Reshaping a nanobody against a BamE-domain protein

The target was an outer membrane protein assembly factor BamE domain-containing protein from Verrucomicrobiota: MMKAGRLQCVWLALGALLFSCTGERLTPANVDQVTEGMSKKQVESILGPPTSVETKDFMLLKRTTYVYRQSNGTVTVLFKDDKVAAKSSTLPPK

The starting binder was a nanobody of 120 residues: EVQLAESGGGLVEPGGSLRLSCAASGRGAIIFEMGWGRQAPGKQRELVATILESGRAGYVDSVKGRFTISRDNAKNTVYLQMNSLKPEDTAVYYCNAKFFNPGAEVSESWGQGTQVTVSS

Folding the sequences together gives this model.
Amino acid sequence: MMKAGRLQCVWLALGALLFSCTGERLTPANVDQVTEGMSKKQVESILGPPTSVETKDFMLLKRTTYVYRQSNGTVTVLFKDDKVAAKSSTLPPK
Amino acid sequence: EVQLAESGGGLVEPGGSLRLSCAASGRGAIIFEMGWGRQAPGKQRELVATILESGRAGYVDSVKGRFTISRDNAKNTVYLQMNSLKPEDTAVYYCNAKFFNPGAEVSESWGQGTQVTVSS
Repeated sequence: MMKAGRLQCVWLALGALLFSCTGERLTPANVDQVTEGMSKKQVESILGPPTSVETKDFMLLKRTTYVYRQSNGTVTVLFKDDKVAAKSSTLPPK
Repeated sequence: EVQLAESGGGLVEPGGSLRLSCAASGRGAIIFEMGWGRQAPGKQRELVATILESGRAGYVDSVKGRFTISRDNAKNTVYLQMNSLKPEDTAVYYCNAKFFNPGAEVSESWGQGTQVTVSS
């Protein structure tokens, strides 16, 4: 009995013909679209769900970090007060 | 790693002003936030002010209206203009930088500190 992560791509299109595969939206072009001031929902709309989320409170400021990890690189999007404040990527250019 | 060099501390009378400077350097680091913390004798270090690359700043309530943080992105330098100083502002002031390391991970550095003393 084989279970492959690729089968999830086929079954994620519930109720609409919108296919979303983890990792296909994490492209250098899409990372470039992420700009300061965007909401978490806007970022998830562009890049998909993050691999992990880290939240740290610093006195008066909340910091949230979305980390996207793939075999070809890592993308990190940092939020301050729920808005994109910075990003970094090791994805190869294309 | 980011290295930080603070300057501008000193002794000042209550109601006086000081301007702190902090220059950041480091290979392969992308600094997205800089700021200042302070530590009074026998107390824990507290964050005072922060500023993003965009210029968006945050302050703790005890310094709002008296302190102004600013940044020169070309020089990776942050400044803290401290006006209307009070004796309770006496502390060692530490520069802080938050950055992405070459692996796109968040890291943080603190400087060695500069003494600010507010006394008559």

The site spanned a face of the target's strands, including R63, T76, L78, K80 and A85 to S88, and neighbouring loops carrying E36 and F58 to L61. I number both chains sequentially, without an antibody numbering scheme. Every structure and effect I describe is a prediction from a structural model, plausible but never checked by experiment. Each candidate added replacements to the baseline, the best binder up to that point.

The first candidate was A29V/G103R/E108G. The binder's A29 and E108 had no lasting target contact, and G103 only brushed the target's T74 and T90. Modelling placed it about level with the baseline, which stayed. The new residues made no more contact than the old, probably explaining the indifference.

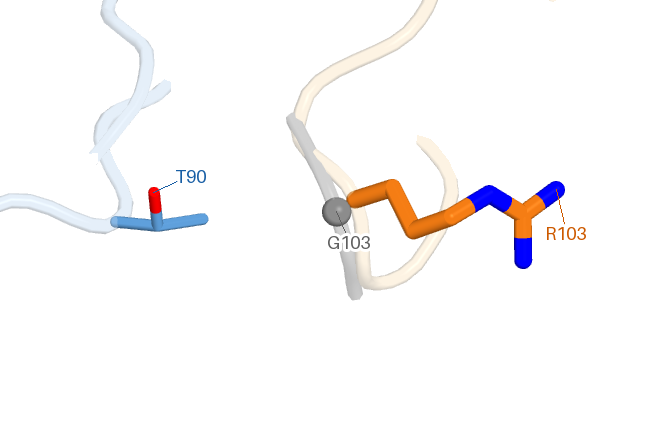
G103R near the target's T90, with the old side chain gray, the new one orange and target residues blue. Only one of the repeated predictions is pictured each time, with dashes for its possible hydrogen bonds; a bond that most other predictions lack is treated as absent in the text.

Next came R56I/F100Y. The binder's R56 grazed the target's K80, K83 and A85, while F100, in CDR3, lay against T76, A86, K87 and S88. Introduced into the baseline, the pair produced a large loss in predicted binding. No reliable pose emerged. Tyrosine's hydroxyl may have fitted that patch poorly, though losing the arginine could also have mattered.

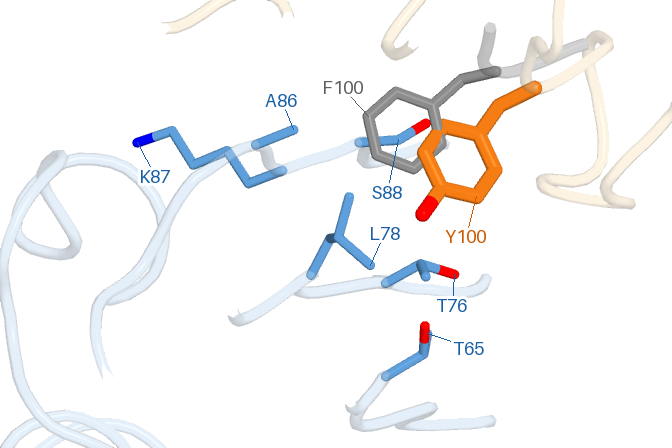
F100Y with the target's T76, L78, A86, K87 and S88.

In F32I/S54D/E108Q, the binder's F32 had rested on the target's L78 and A86, S54 had hydrogen-bonded to the target's E36, and E108 had been free. I'd call this a predicted loser for binding. Its placement was uncertain, but aspartate could have repelled E36, and isoleucine may have covered less nonpolar surface than the ring.

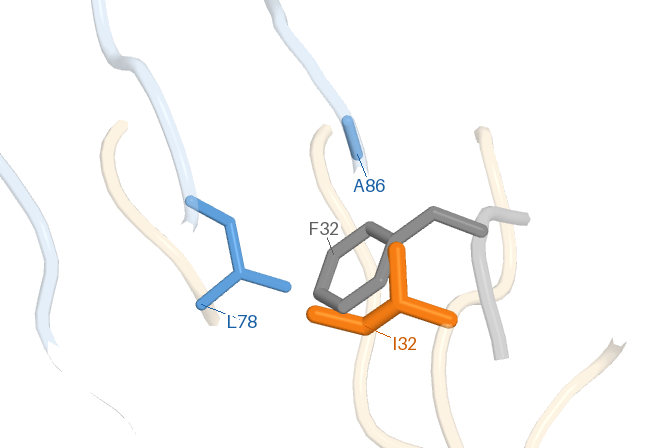
F32I with the target's L78 and A86.

L52R/S54A changed two CDR2 residues: L52, which leaned on the target's K80 and A85, and S54, the partner of the target's E36. The model suggested a much less potent binder, with no dependable pose. Plausibly, arginine brought positive charge too near K80, while alanine could not supply serine's hydrogen bond.

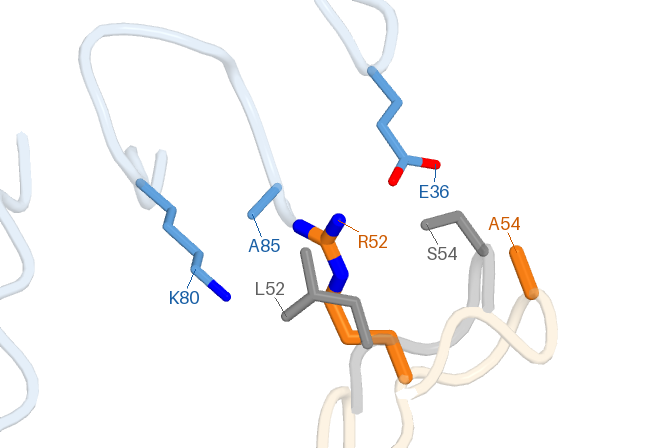
L52R and S54A with the target's E36, K80 and A85.

F32Y/E33M/Y59F altered the binder's ring on the target's L78 and A86, its salt bridge to K80, and a tyrosine skimming L60. This variant's predicted grip was far looser than before. The model could not place it firmly. Losing the charge pair was one likely cost, and adding a hydroxyl beside nonpolar residues was another.

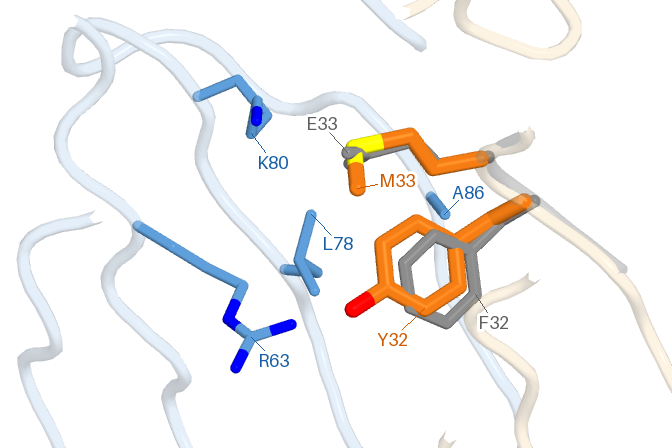
F32Y and E33M, laid onto the earlier pose, with the target's R63, L78, K80 and A86.

G103A/A104L/V106I enlarged three CDR3 residues. The binder's A104 sat against the target's T74 and S88, its backbone hydrogen-bonded to T76, while G103 and V106 touched the target only lightly. Modelling put the candidate far below the baseline. No convincing pose remained, perhaps because this stretch lay too close to the strands for extra bulk.

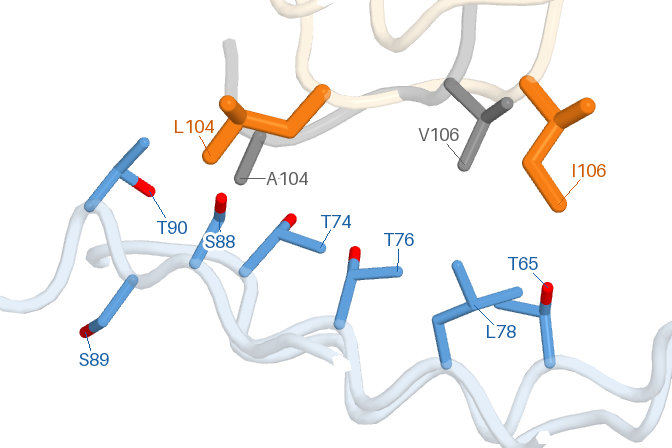
A104L and V106I with the target's T65, T74, T76, L78 and S88.

E33I/Y59L/F100L replaced the binder's partner for the target's K80, its light contact with L60, and its ring over T76 and A86 to S88. Together they produced a loss in computed binding. The pose was unresolved, so I can only infer that greasy side chains substituted poorly for a charge and a flat ring.

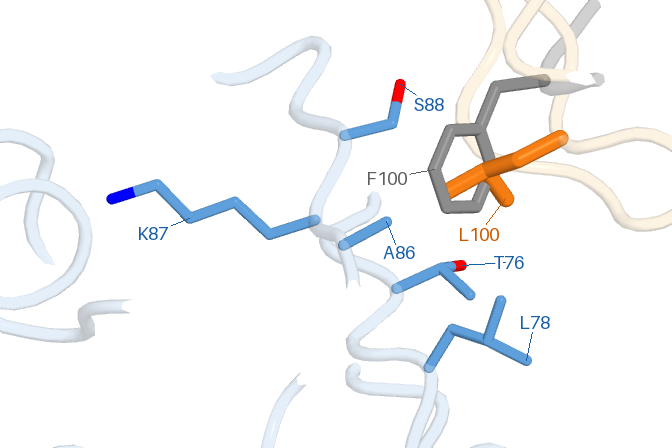
F100L with the target's T76, L78, A86, K87 and S88.

L52F/F100Y enlarged the binder's leucine on the target's K80 and A85, and its phenylalanine on the strand face. I'd call it a heavy loser in the prediction. Again there was no trustworthy pose, and either larger side chain could have crowded the interface.

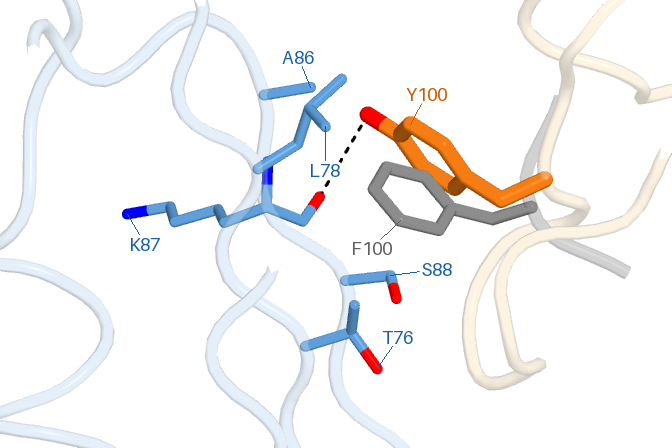
F100Y beside the target's T76, L78 and A86 to S88.

L52E/F100H made those same two nonpolar contacts polar. The pair was predicted to render the binder much less potent, and the complex was poorly defined. Glutamate might have paired with the target's K80, but any benefit was seemingly outweighed by lost hydrophobic packing.

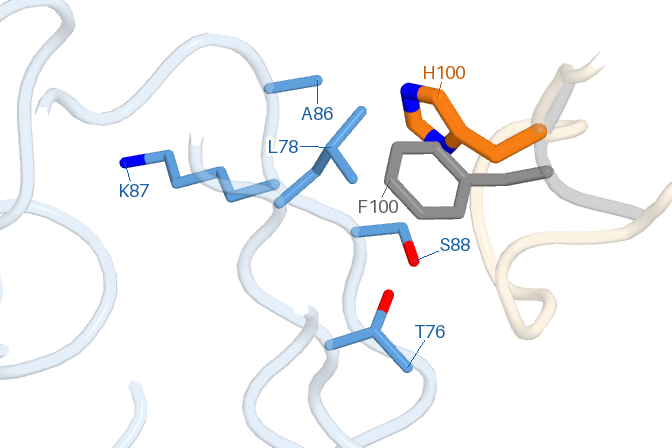
F100H with the target's T76, L78, A86, K87 and S88.

F100Y/A104N changed two binder residues that both rested on the target's S88. The modelled grip was much looser, without a settled pose. Asparagine may have been too large for alanine's place. F100Y had now appeared in three large losses, though never alone.

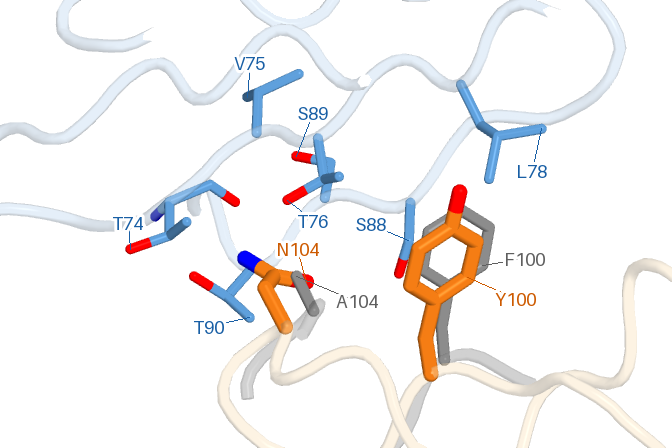
A104N and F100Y, laid onto the earlier pose, with the target's T74, T76, L78 and S88.

Then came K98L/P102S/E108G. The binder's K98 pressed against the target's R63, positive against positive, P102 brushed the target's T90, and E108 had no steady partner. Modelling placed this candidate above the baseline, and all three replacements were carried forward.

The pose shifted. The binder's L98 settled on the target's F58 and M59, G108 grazed both, and S102 still brushed T90. The binder's R45, L47 and V106 gained contacts with the target's L60, L61 and F58, respectively. Trading charge repulsion for hydrophobic packing was the likeliest explanation, although K98L was not tested alone.

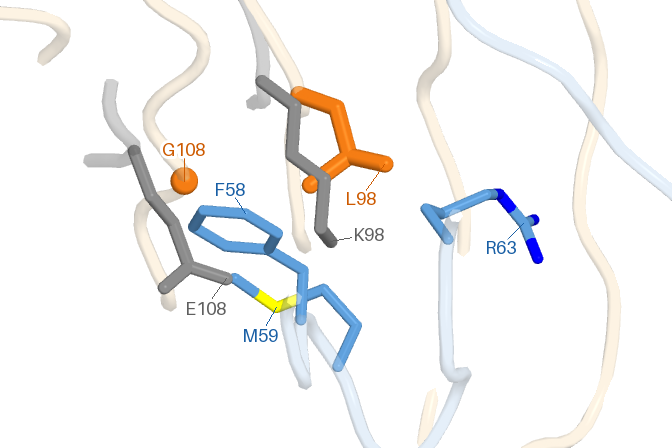
K98L and E108G with the target's F58, M59 and R63.

F100R/V106M replaced the binder's ring on the strand face and a valine now touching the target's F58 and L78. Introduced into the new baseline, they produced a large predicted loss. The pose moved again. The binder's R100 touched the target's T76 and hydrogen-bonded to S88 but lacked the packing on A86 and K87, while M106 lay on T65 and T76 instead. The hydrogen bond apparently could not repay the lost nonpolar contacts.

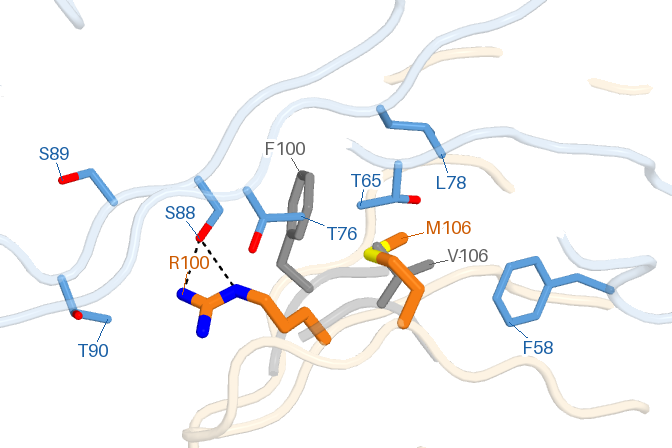
F100R and V106M with the target's F58, T65, T76, L78 and S88.

In E53R/S107G, the binder's E53 had no regular contact, and S107 only skimmed the target's F58. I'd call this a big predicted winner, and it became the baseline. Neither new residue added direct contact. Elsewhere, the binder's N96 met the target's L61, V106 reached the target's K56, and W110 hydrogen-bonded to the backbone of the target's F58. Glycine may have let CDR3 settle closer to that loop, but the contacts did not reveal what R53 contributed.

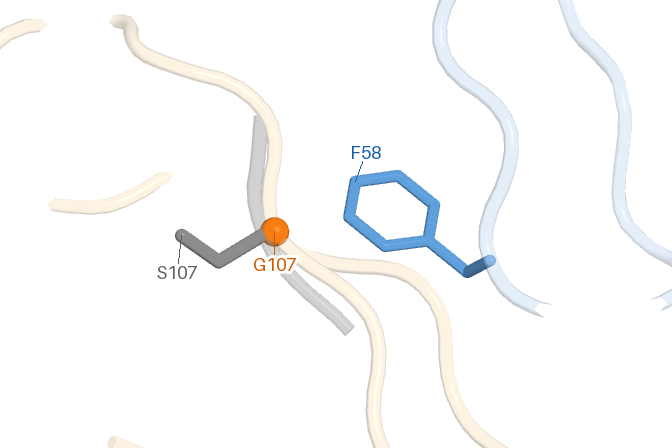
S107G beside the target's F58.

L98A/S102P/V106P replaced the binder's leucine, by then on the target's F58, L61 and R63, its serine near T90, and its valine on the target's K56, F58 and L78. The model indicated a far less potent binder. Both A98 and P106 kept only F58, and P102 made no steady contact. The binder's W110 lost its hydrogen bonds to the backbone of the target's F58 and M59. A smaller side chain and a stiffer CDR3 probably spoiled the fit, despite some new packing on the target's M59 and L60.

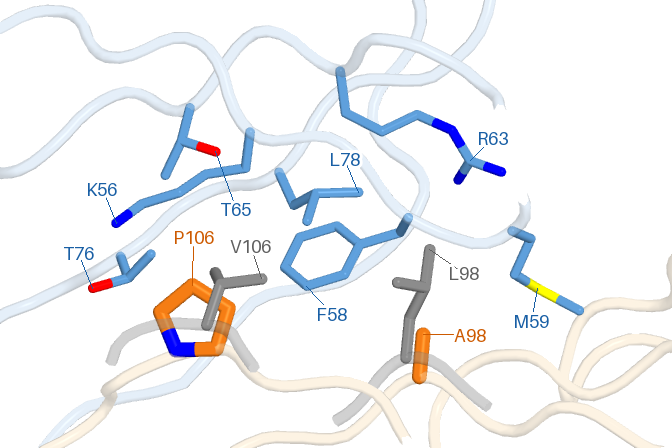
V106P and L98A with the target's K56, F58, R63 and L78.

T50K/L98V/A104T changed the binder's threonine hydrogen-bonded to the target's K80, the same leucine, and the alanine on T74 and S88. The predicted grip was far looser. The binder's K50 lay against the target's K80, the salt bridge from E33 to K80 disappeared, and V98 hardly reached R63. T104 kept alanine's contacts, so I suspect the like charges and the shortened side chain at 98.

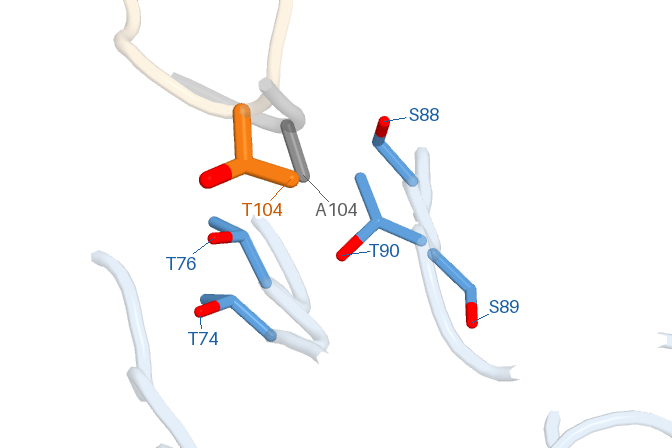
A104T with the target's T74, T76 and S88.

In E33F/G103N, the binder's E33 had been bridging to both R63 and K80 of the target, while G103 grazed T74 and T90. Modelling ranked the pair far below the baseline. N103 remained peripheral, and F33 lay against the target's F58, R63, L78 and A85. However, the salt bridges were gone, as were the binder's T50 hydrogen bond to K80 and L47 contacts with L60 and L61. Added packing seemingly could not replace charge pairing.

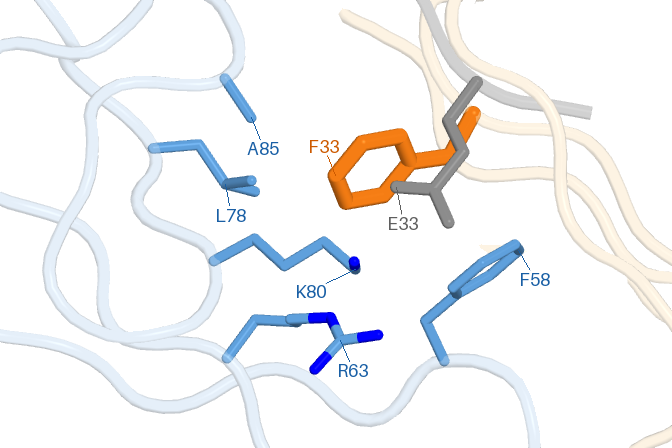
E33F with the target's F58, R63, L78, K80 and A85.

G107S/G108E restored the starting residues at two binder glycines that brushed the target's F58. This produced a large loss in predicted binding. E108 touched F58 and hydrogen-bonded to the backbone of the target's M59, while S107 had no stable contact. Meanwhile the binder's N96 and L98 lost the target's L61, and V106 lost the target's K56. Since R53 was still present, this supported a role for the glycines in fitting CDR3, without separating the two.

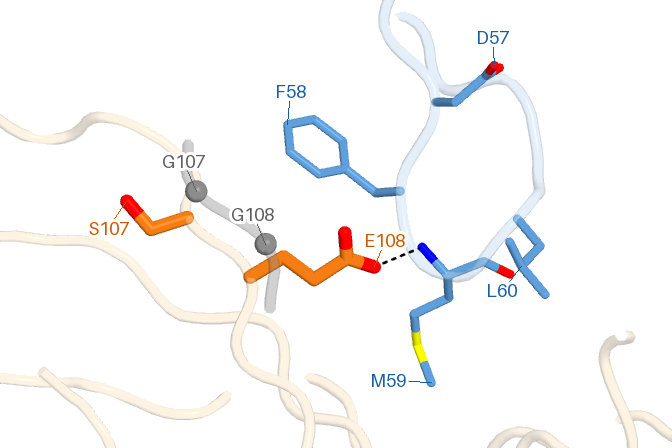
G108E and G107S with the target's D57, F58, M59 and L60.

The best design overall carried E53R/K98L/P102S/S107G/E108G. It was predicted to bind far better than the start, with a confidently modelled interface: EVQLAESGGGLVEPGGSLRLSCAASGRGAIIFEMGWGRQAPGKQRELVATILRSGRAGYVDSVKGRFTISRDNAKNTVYLQMNSLKPEDTAVYYCNALFFNSGAEVGGSWGQGTQVTVSS

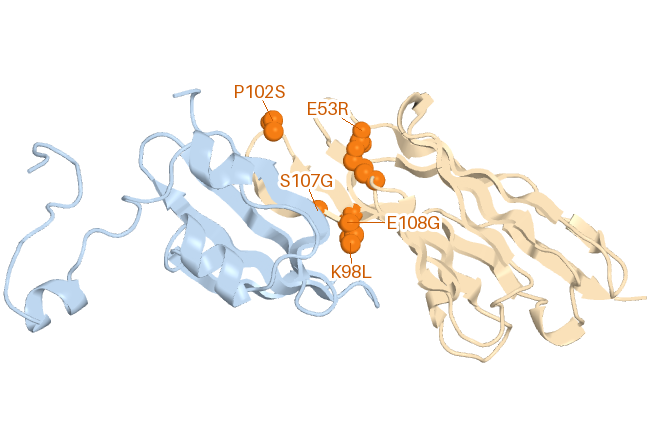
The final complex, with the target pale blue, the binder pale orange and side chains differing from the start as orange spheres.

So what did this target want? With the caution that replacements always came in groups, the predictions favored nonpolar cover for its strands: the binder's F32 on L78 and A86, L52 on A85, and F100 on T76 and A86 to S88, with a small A104 holding its backbone against T76. They favored matched polar partners too, with the binder's E33 pairing with the target's R63 and K80, T50 bonding to K80, and S54 and R56 engaging E36.

Around the target's F58 to L61 loop, they favored leucine at binder position 98, valine at 106 and glycines at 107 and 108, supported by the binder's R45, L47, N96 and W110. They argued against positive charge beside the target's R63 or K80, and, on the binder, against removing the acid at 33, replacing F100, shortening L98, or crowding and stiffening CDR3.